# Antibody mutations against a DUF2845 domain-containing protein

Our target is a DUF2845 domain-containing protein from an uncultured Desulfobacter species.

Target sequence: MRSYVNTYAFRCGDGKRNLASEGQHKYQILKDCGPPVSKEIVGVDESRGVYRIVEEWLYIINERGSKQMYLIKFDDKGIAVKIDWLGKQI

Starting antibody Fv, with its heavy chain (HC) and light chain (LC) each numbered sequentially: VH: EVKLEESGGGLVQPGGSMKLSCVASGFDFDNFEINWVRQSPEKGLEWVAEIQSEDNEEVTYYAESVKGRFTISSDKSKRSVYLQMNNLRAEDTGIYFCSLLDFDGYYWGQGTLVTVSS VL: QAVVTQESALTTSPGETVTLTCRSSTGASVRRYIVNWVQEKPDHLFTGLIGGMNIRFPGVPARFSGSLIGDKAALTITGAQTDDEAIYFCALEGSTNTVFGGGTKLTVL

Folding the sequences together gives this model.
Amino acid sequence: MRSYVNTYAFRCGDGKRNLASEGQHKYQILKDCGPPVSKEIVGVDESRGVYRIVEEWLYIINERGSKQMYLIKFDDKGIAVKIDWLGKQI
Amino acid sequence: EVKLEESGGGLVQPGGSMKLSCVASGFDFDNFEINWVRQSPEKGLEWVAEIQSEDNEEVTYYAESVKGRFTISSDKSKRSVYLQMNNLRAEDTGIYFCSLLDFDGYYWGQGTLVTVSS
Amino acid sequence: QAVVTQESALTTSPGETVTLTCRSSTGASVRRYIVNWVQEKPDHLFTGLIGGMNIRFPGVPARFSGSLIGDKAALTITGAQTDDEAIYFCALEGSTNTVFGGGTKLTVL
């Protein structure tokens, strides 16, 4: 069974010289990391209270010869509220 | 298995030069992140320099305390990373480690001692 | 440049749970960095424990875990053992540099 791990930040972009981290706006992440491999709009009915997850981006990052998967969850203000490491792409 | 072995340390006078080597095995030498880190009683662990290699494109970073004096480089044919240290100062004294950060570990060598003294 | 602060020393006993912390001197949350934990034993034997704040490296005992608590990174040892007596460093990786904490000397009595 796969276990997702909240990792808060990961290196991205050309030469992995940038960081994607929780708290960043999605446009900053797009600028620094480039386009994700997929985007999914997950709707507004999935949230409670202050935080609503409305969009998720999947990144696949080639890190030292291994492809690693990261999922970024954005709230309705476009803020990355959760970054999960999903493990190695098989 | 990942193995790192440092060499090239020794006694050197202030203003002198020295080149450290890190021979590495057990991973893809086209894609790596290797750092030099030094340890001294006064400063503890201090990051010195980093080289990132991805598909033979290299990026290097340096601590402010060594920028302009130290150069990190690699030689893929020898599976080695180097630290060229110029204009050495007493505060550069310490045990120098190469380390590799990977998804299956954070590997460190056994270190090589550098002593900068008159 | 930011200073990374850790407790200088902590004492625990076998079987106890102990938590080591790691923070930036600027007060900014460490979630902005890639946080790693490494253990040092004599003679300068360094072993990586945790990467990416909370990802335990393969082969590292399950009693070690990493987390974010408020603005600090934390290394928790659940059920400490006598051979966990060591110095523990956190490292905060930014985009262009890395800063190590001063290390926490853990004594297990």

Every structure and binding outcome we will discuss is a computer prediction, with nothing measured at the bench.

## Trial 1

We begin in CDR-H1 with HC F32->L, which is predicted to be tolerated. The phenylalanine only grazes target R64, and leucine makes no lasting contact. Elsewhere, HC E33 and HC E50 lose their salt bridges to target R11, yet the ranking hardly moves. We stay with the starting design.

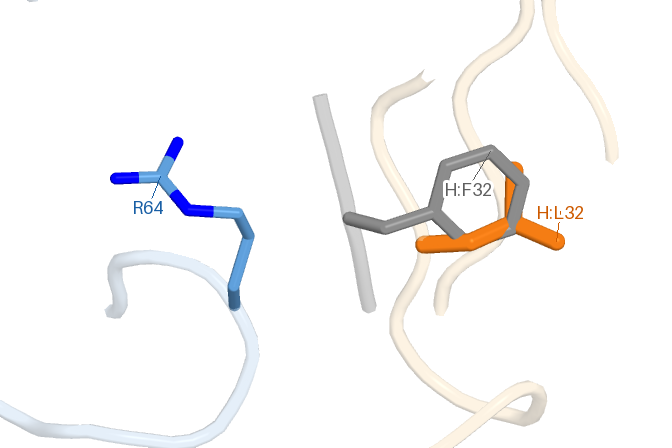
HC F32->L near target R64, with the old side chain in gray, the new one in orange and target residues in blue. Each close-up shows one of several predicted models, with close polar atoms joined by dashes; some don't hold up in repeat predictions, and the text doesn't count them.

## Trial 2

LC M53->T, in CDR-L2, is disfavored by the calculation. Methionine lies against the ring of target Y8, whereas the threonine variant cannot be placed on the target with confidence. A short, branched, more polar side chain may be unable to cover that ring, so we keep methionine.

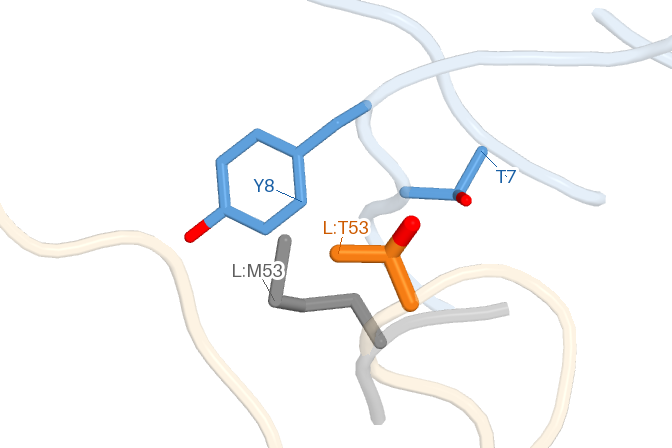
LC M53->T with target T7 and Y8.

## Trial 3

The pair HC E33->L / LC R31->I leaves the ranking essentially unchanged. In CDR-H1, HC 33 trades a salt bridge with target R11 for nonpolar contact with target R64. In CDR-L1, isoleucine rests on target Y8 as arginine did and also meets target E22. The new packing might offset the lost charge pair, but we cannot separate the two mutations. Neither is kept.

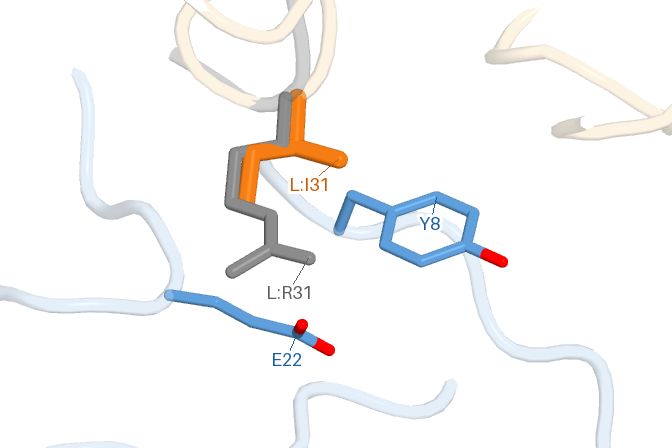
LC R31->I with target Y8 and E22.

## Trial 4

With LC N54->L we get a predicted loss. This CDR-L2 asparagine hydrogen-bonds to the backbone of N6, in a target loop. Leucine is similar in size, but its side chain cannot hydrogen-bond, and the variant has no reliable pose. The site probably prefers a polar group, and asparagine stays.

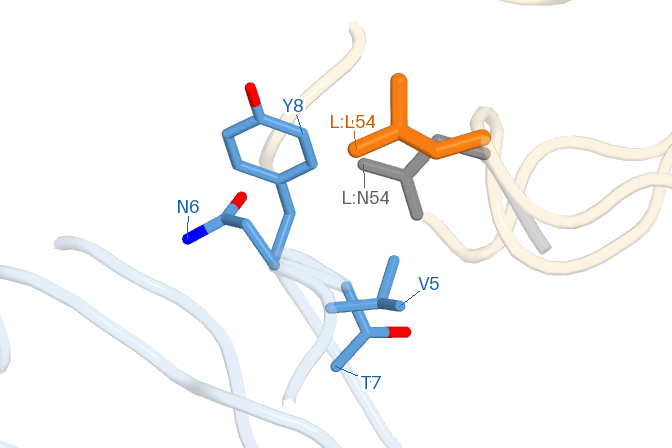
LC N54->L beside target V5, N6, T7 and Y8.

## Trial 5

LC R31->L ranks worse than the starting design. Arginine leans on target Y8, while leucine yields no trustworthy model of the complex. It is tempting to blame the missing charge, but recall that isoleucine was tolerated here alongside HC E33->L. Side-chain shape or that companion mutation could account for the difference; the contacts do not say. We retain arginine.

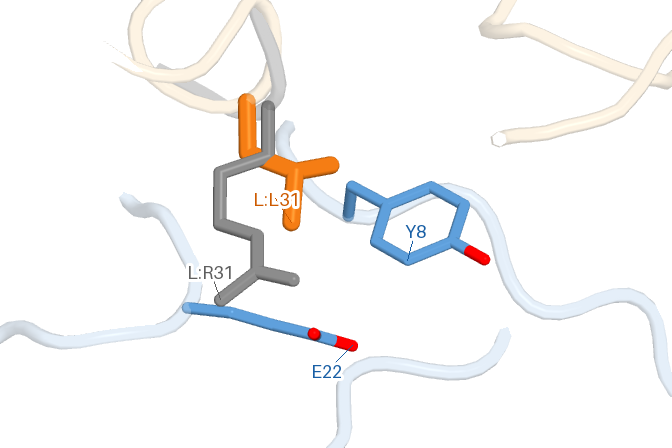
LC R31->L, with the variant laid onto the earlier design's pose, near target Y8 and E22.

## Trial 6

Now to CDR-H2, where HC E54->Y is favored by the calculation. Glutamate formed a salt bridge with target K16. Tyrosine instead lies against target G15 and K16, and a broad ring plausibly suits a loop offering bare glycine backbone and a long lysine stem.

Other contacts shift too. HC F103 reaches target S66 and LC S95 gains a backbone hydrogen bond with target R11, while HC E50 loses its salt bridge to that arginine. This becomes the best design so far.

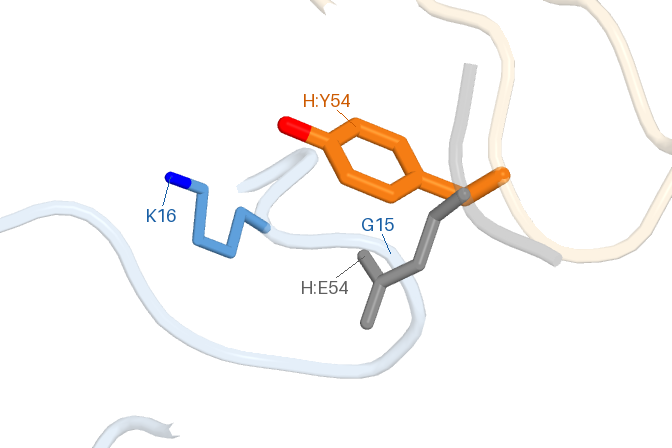
HC E54->Y with target G15 and K16, the old binder laid onto the new pose.

## Trial 7

Building on that, HC L101->P / LC G52->K brings a predicted gain. HC 101, in CDR-H3, has no steady contact with the target as either residue. At LC 52, in CDR-L2, glycine only brushed target T7. Lysine extends along target T7 and Y70 and forms a salt bridge with target E63.

Notice how it uses both its hydrocarbon stem and its charged tip. That makes lysine an attractive explanation, but proline could also help by stiffening its loop. We carry both forward.

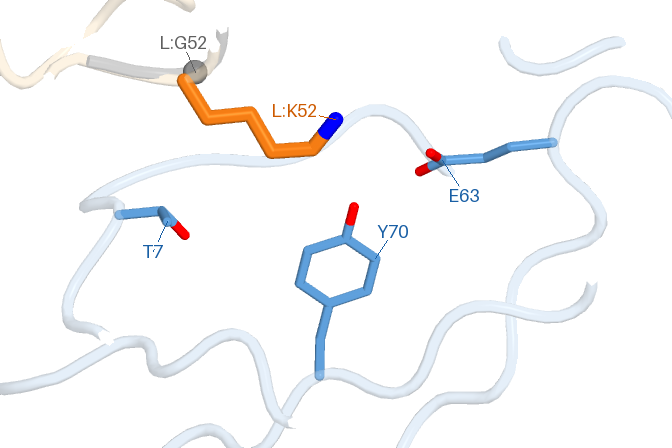
LC G52->K with target T7, E63 and Y70.

## Trial 8

HC F103->H, in CDR-H3, ranks about level with the best design so far. Phenylalanine touches target E63, S66 and Q68, and the smaller, more polar histidine holds on to Q68 alone. Meanwhile, HC N31 picks up contact with target R64. Either ring seems acceptable in this setting, and phenylalanine remains.

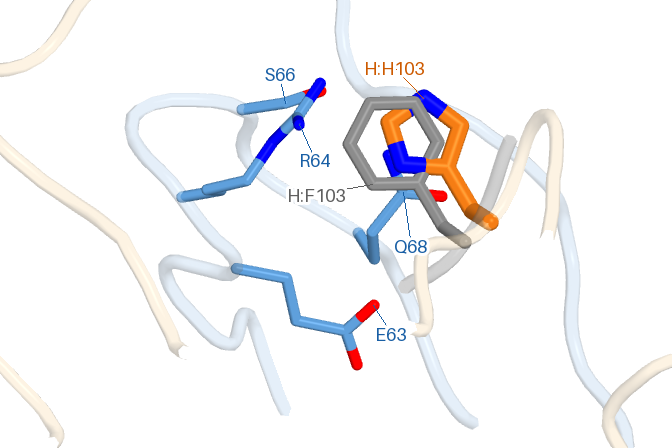
HC F103->H among target E63, R64, S66 and Q68.

## Trial 9

For HC F27->Q / LC S95->R, the calculation sees no real difference. At HC 27, glutamine gives up most of phenylalanine's contact with target R64. At LC 95, in CDR-L3, the backbone hydrogen bond with target R11 survives, as it can when only the side chain changes, and arginine adds a hydrogen bond to target N18. These effects may cancel, or both may be small. We adopt neither mutation.

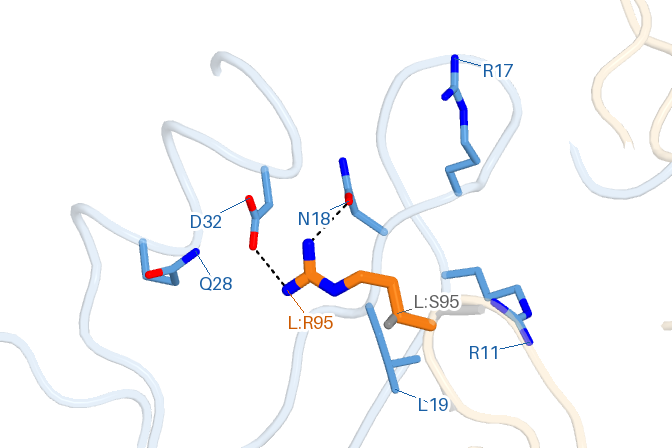
LC S95->R with target R11, R17, N18, L19, Q28 and D32.

## Trial 10

LC N54->D is predicted to be tolerated. Aspartate gives up the hydrogen bond to the backbone of target N6, but stays against that residue and hydrogen-bonds to target Y8. Set beside the leucine result, this suggests that polarity matters more than one particular bond.

Further away, HC E50 regains target R11, and HC V59 and HC Y61 engage target G15. In exchange, LC R31 leaves target Y8, and LC K52 leaves target T7 and Y70. With no net advantage, asparagine stays.

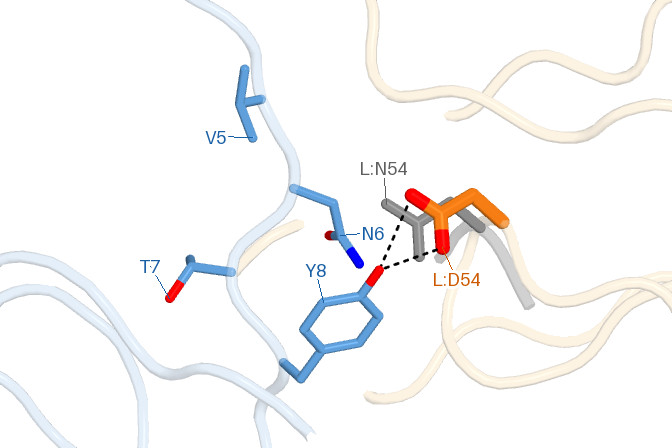
LC N54->D beside target V5, N6, T7 and Y8.

## Trial 11

HC Y54->F makes little difference to the ranking. In the best design so far, tyrosine touches target G15 and K16 and hydrogen-bonds to the lysine. Phenylalanine keeps only the G15 contact, while HC E50 pairs with target R11 and LC S95 meets target N18. We can infer that the ring matters more than the hydroxyl at this stage. We continue with tyrosine.

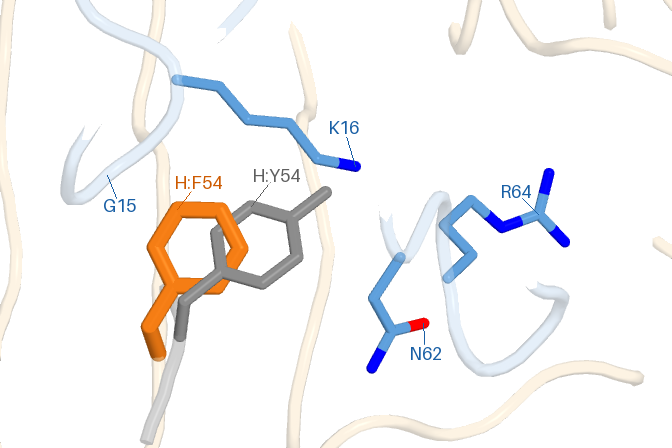
HC Y54->F with target G15, K16, N62 and R64.

## Trial 12

The combination HC L100->Y / LC K52->A is predicted to be damaging. HC 100, in CDR-H3, just skims target R64 with either side chain. Alanine at LC 52 is too short to replace lysine: the salt bridge to target E63 and the contact with target Y70 disappear, and target T7 is scarcely reached. HC Y54 also loses its hydrogen bond to target K16.

This fits a useful role for the lysine, although the bulky new tyrosine may share responsibility. Both mutations are dropped.

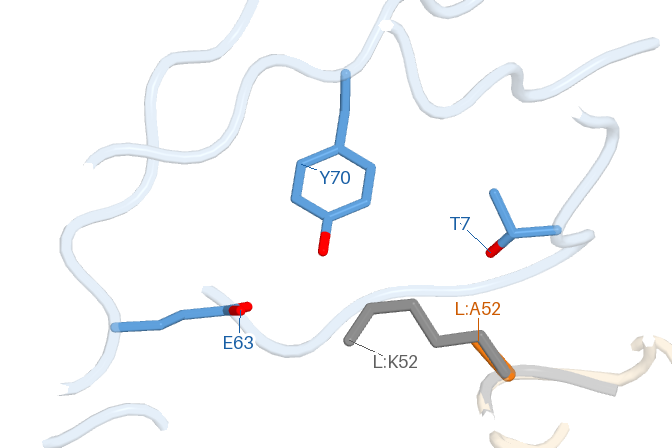
LC K52->A with target T7, E63 and Y70.

## Trial 13

HC Y54->F / HC V59->K, both in CDR-H2, comes out even in the calculation. Phenylalanine this time rests on target K16. Valine was at the fringe of target R17, and its lysine replacement forms a salt bridge with target D14.

HC E50 also pairs with target R17, LC K52 switches from packing against target Y70 to hydrogen-bonding with it, and LC S95 loses its backbone bond with target R11. So extra salt bridges need not improve a prediction, and the best design so far stands.

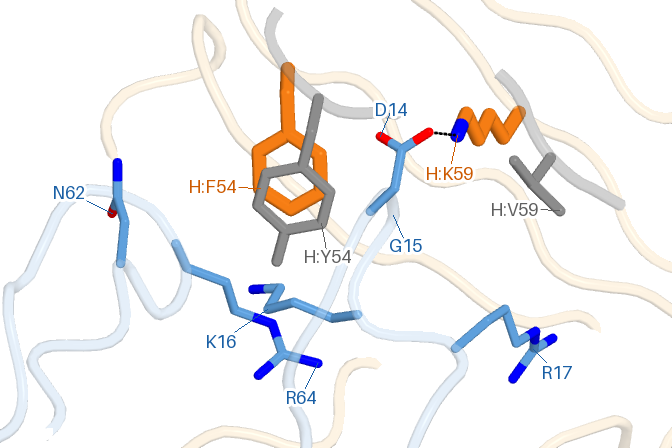
HC Y54->F / HC V59->K with target D14, G15, K16, R17, N62 and R64.

## Trial 14

Back in CDR-H3, HC D102->T / HC F103->H produces a large predicted gain. Aspartate had a salt bridge with target R64, but it also sat close to the like charge of target E63. Neutral threonine removes that conflict and only grazes R64. Histidine now nestles against target E63, R64 and Q68, hydrogen-bonding to Q68 and to the backbone of E63.

Around them, HC E33 engages target E63 and the backbone of target R64, and HC E50 recovers target R11. HC Y54 lets go of target K16, and LC G94 loses a backbone bond with target R11.

Remember that histidine alone changed little. Removing the acid may let it settle into this polar patch, though without threonine on its own we cannot tell whether both are needed. The pair gives us a new best design so far.

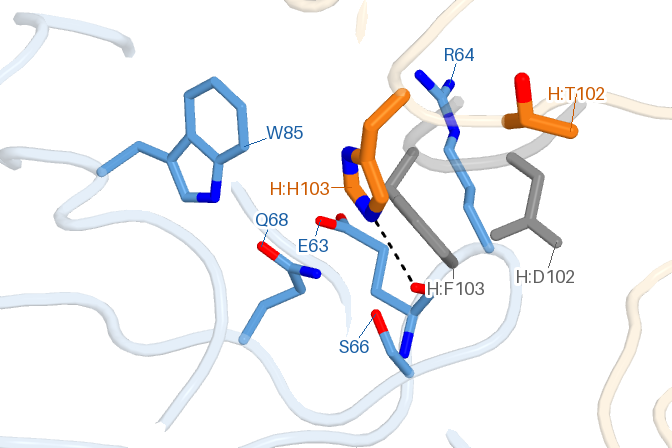
HC D102->T / HC F103->H with target E63, R64, S66, Q68 and W85.

## Trial 15

HC H103->S / LC S95->Y ranks far worse. Serine at HC 103 loses histidine's packing and hydrogen bonds, retaining only glancing contact with target R64 and K88. At LC 95, serine had hydrogen bonds with target R11 and R17 and lay against target N18 and L19; tyrosine keeps just N18. The neighboring LC E93 and LC T96 lose packing against target R11 and R17, respectively.

One replacement may be too small and the other poorly shaped, but we cannot divide the loss between them. Neither goes forward.

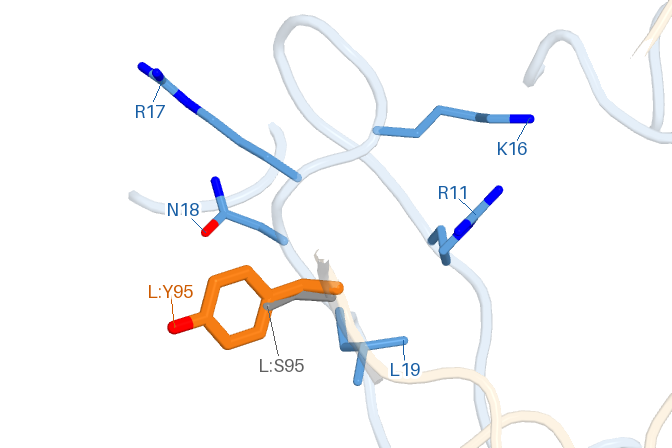
LC S95->Y with target R11, K16, R17, N18 and L19.

## Trial 16

The calculation disfavors LC R32->S / LC G94->P. LC 32, in CDR-L1, remains loosely near target A9, L19 and S21. LC 94, in CDR-L3, goes from brushing target R11 and L19 to brushing only L19. Next door, LC E93 loses packing against target R11 and LC S95 against target N18, although HC Y61 gains contact with target G15.

The mutated residues' own contacts explain little. Perhaps proline restricts a loop that needs glycine's flexibility, but the lost arginine could matter too. We discard both.

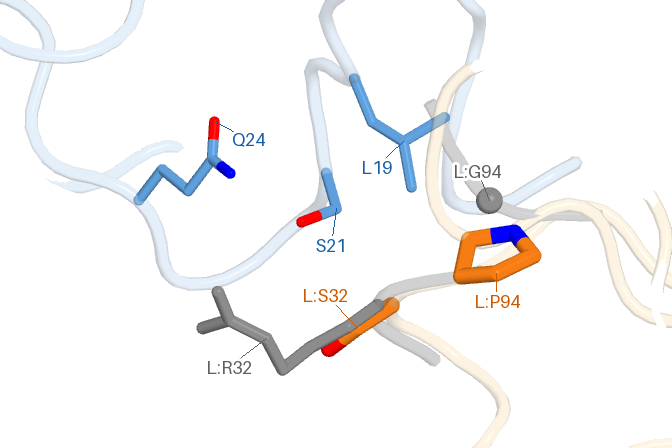
LC R32->S / LC G94->P near target L19, S21 and Q24.

## Trial 17

HC H103->K / LC G94->Q leads to a large predicted loss. Histidine was fitted against target E63, R64 and Q68, and glycine lay lightly by target R11 and L19. The variant has no dependable pose, so we can only speculate. Lysine might be repelled by target R64 or miss the ring's fit, and glutamine might crowd CDR-L3. We keep histidine and glycine.

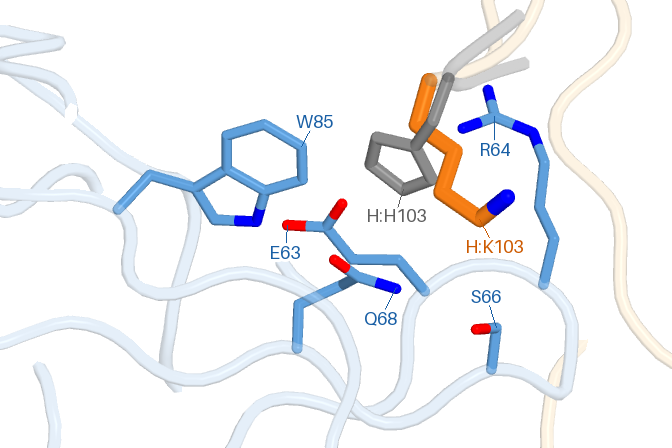
HC H103->K with target E63, R64, S66, Q68 and W85.

## Trial 18

LC N36->D, in CDR-L1, is predicted to be neutral. Asparagine hydrogen-bonds to target R64, and aspartate turns that into a salt bridge. The cost of taking a charged group out of water may cancel the added attraction. Asparagine is retained.

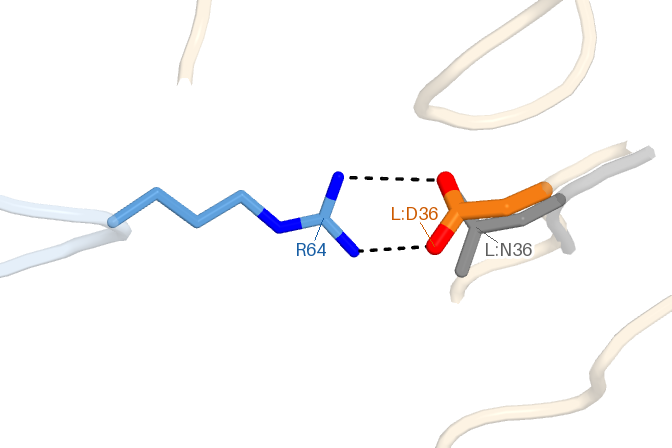
LC N36->D with target R64.

## The final design

The best design overall comes from trial 14 and carries HC E54->Y / HC L101->P / HC D102->T / HC F103->H / LC G52->K. It ranks far better than the start, and its interface is predicted with confidence.

Final sequence: VH: EVKLEESGGGLVQPGGSMKLSCVASGFDFDNFEINWVRQSPEKGLEWVAEIQSYDNEEVTYYAESVKGRFTISSDKSKRSVYLQMNNLRAEDTGIYFCSLPTHDGYYWGQGTLVTVSS VL: QAVVTQESALTTSPGETVTLTCRSSTGASVRRYIVNWVQEKPDHLFTGLIGKMNIRFPGVPARFSGSLIGDKAALTITGAQTDDEAIYFCALEGSTNTVFGGGTKLTVL

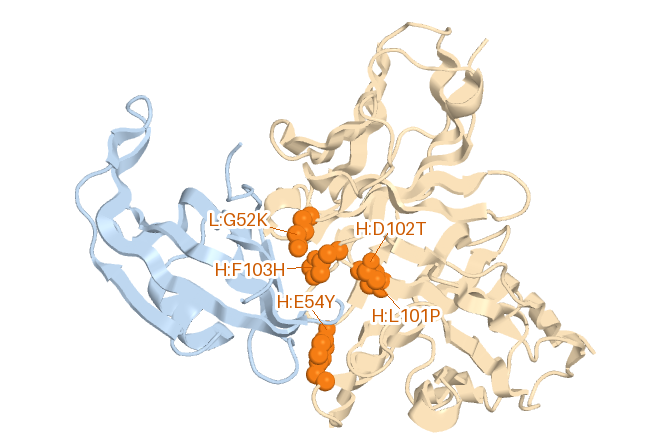
The whole final complex, with the target in pale blue, the binder in pale orange and side chains that differ from the start as orange spheres.

## What this target wants

The predictions favor close, mostly uncharged contact around target E63, R64 and Q68. The best CDR-H3 combination is neutral threonine at HC 102 with a hydrogen-bonding histidine ring at HC 103. They also favor a long, positive side chain at LC 52, reaching target E63 and Y70. An aromatic ring suits HC 54, where the final tyrosine lies against target N62, E63 and G65.

At target Y8, the modelled interface relies on packing from LC M53, LC R31 and LC L68, with a small polar residue at LC 54. Target R11 is held by the acids HC E50 and LC E93, with nonpolar support from LC I34. Beside them, the best design keeps LC G94 and LC S95 small.

The calculations argue against threonine at LC 53 and leucine at LC 31 or LC 54. With less certainty, because these mutations came in pairs, they discourage an acid at HC 102, serine or lysine at HC 103, shortening LC K52 and replacing LC G94. Above all, they give no automatic reward for a salt bridge: two of the three predicted gains come with giving one up at a mutated position.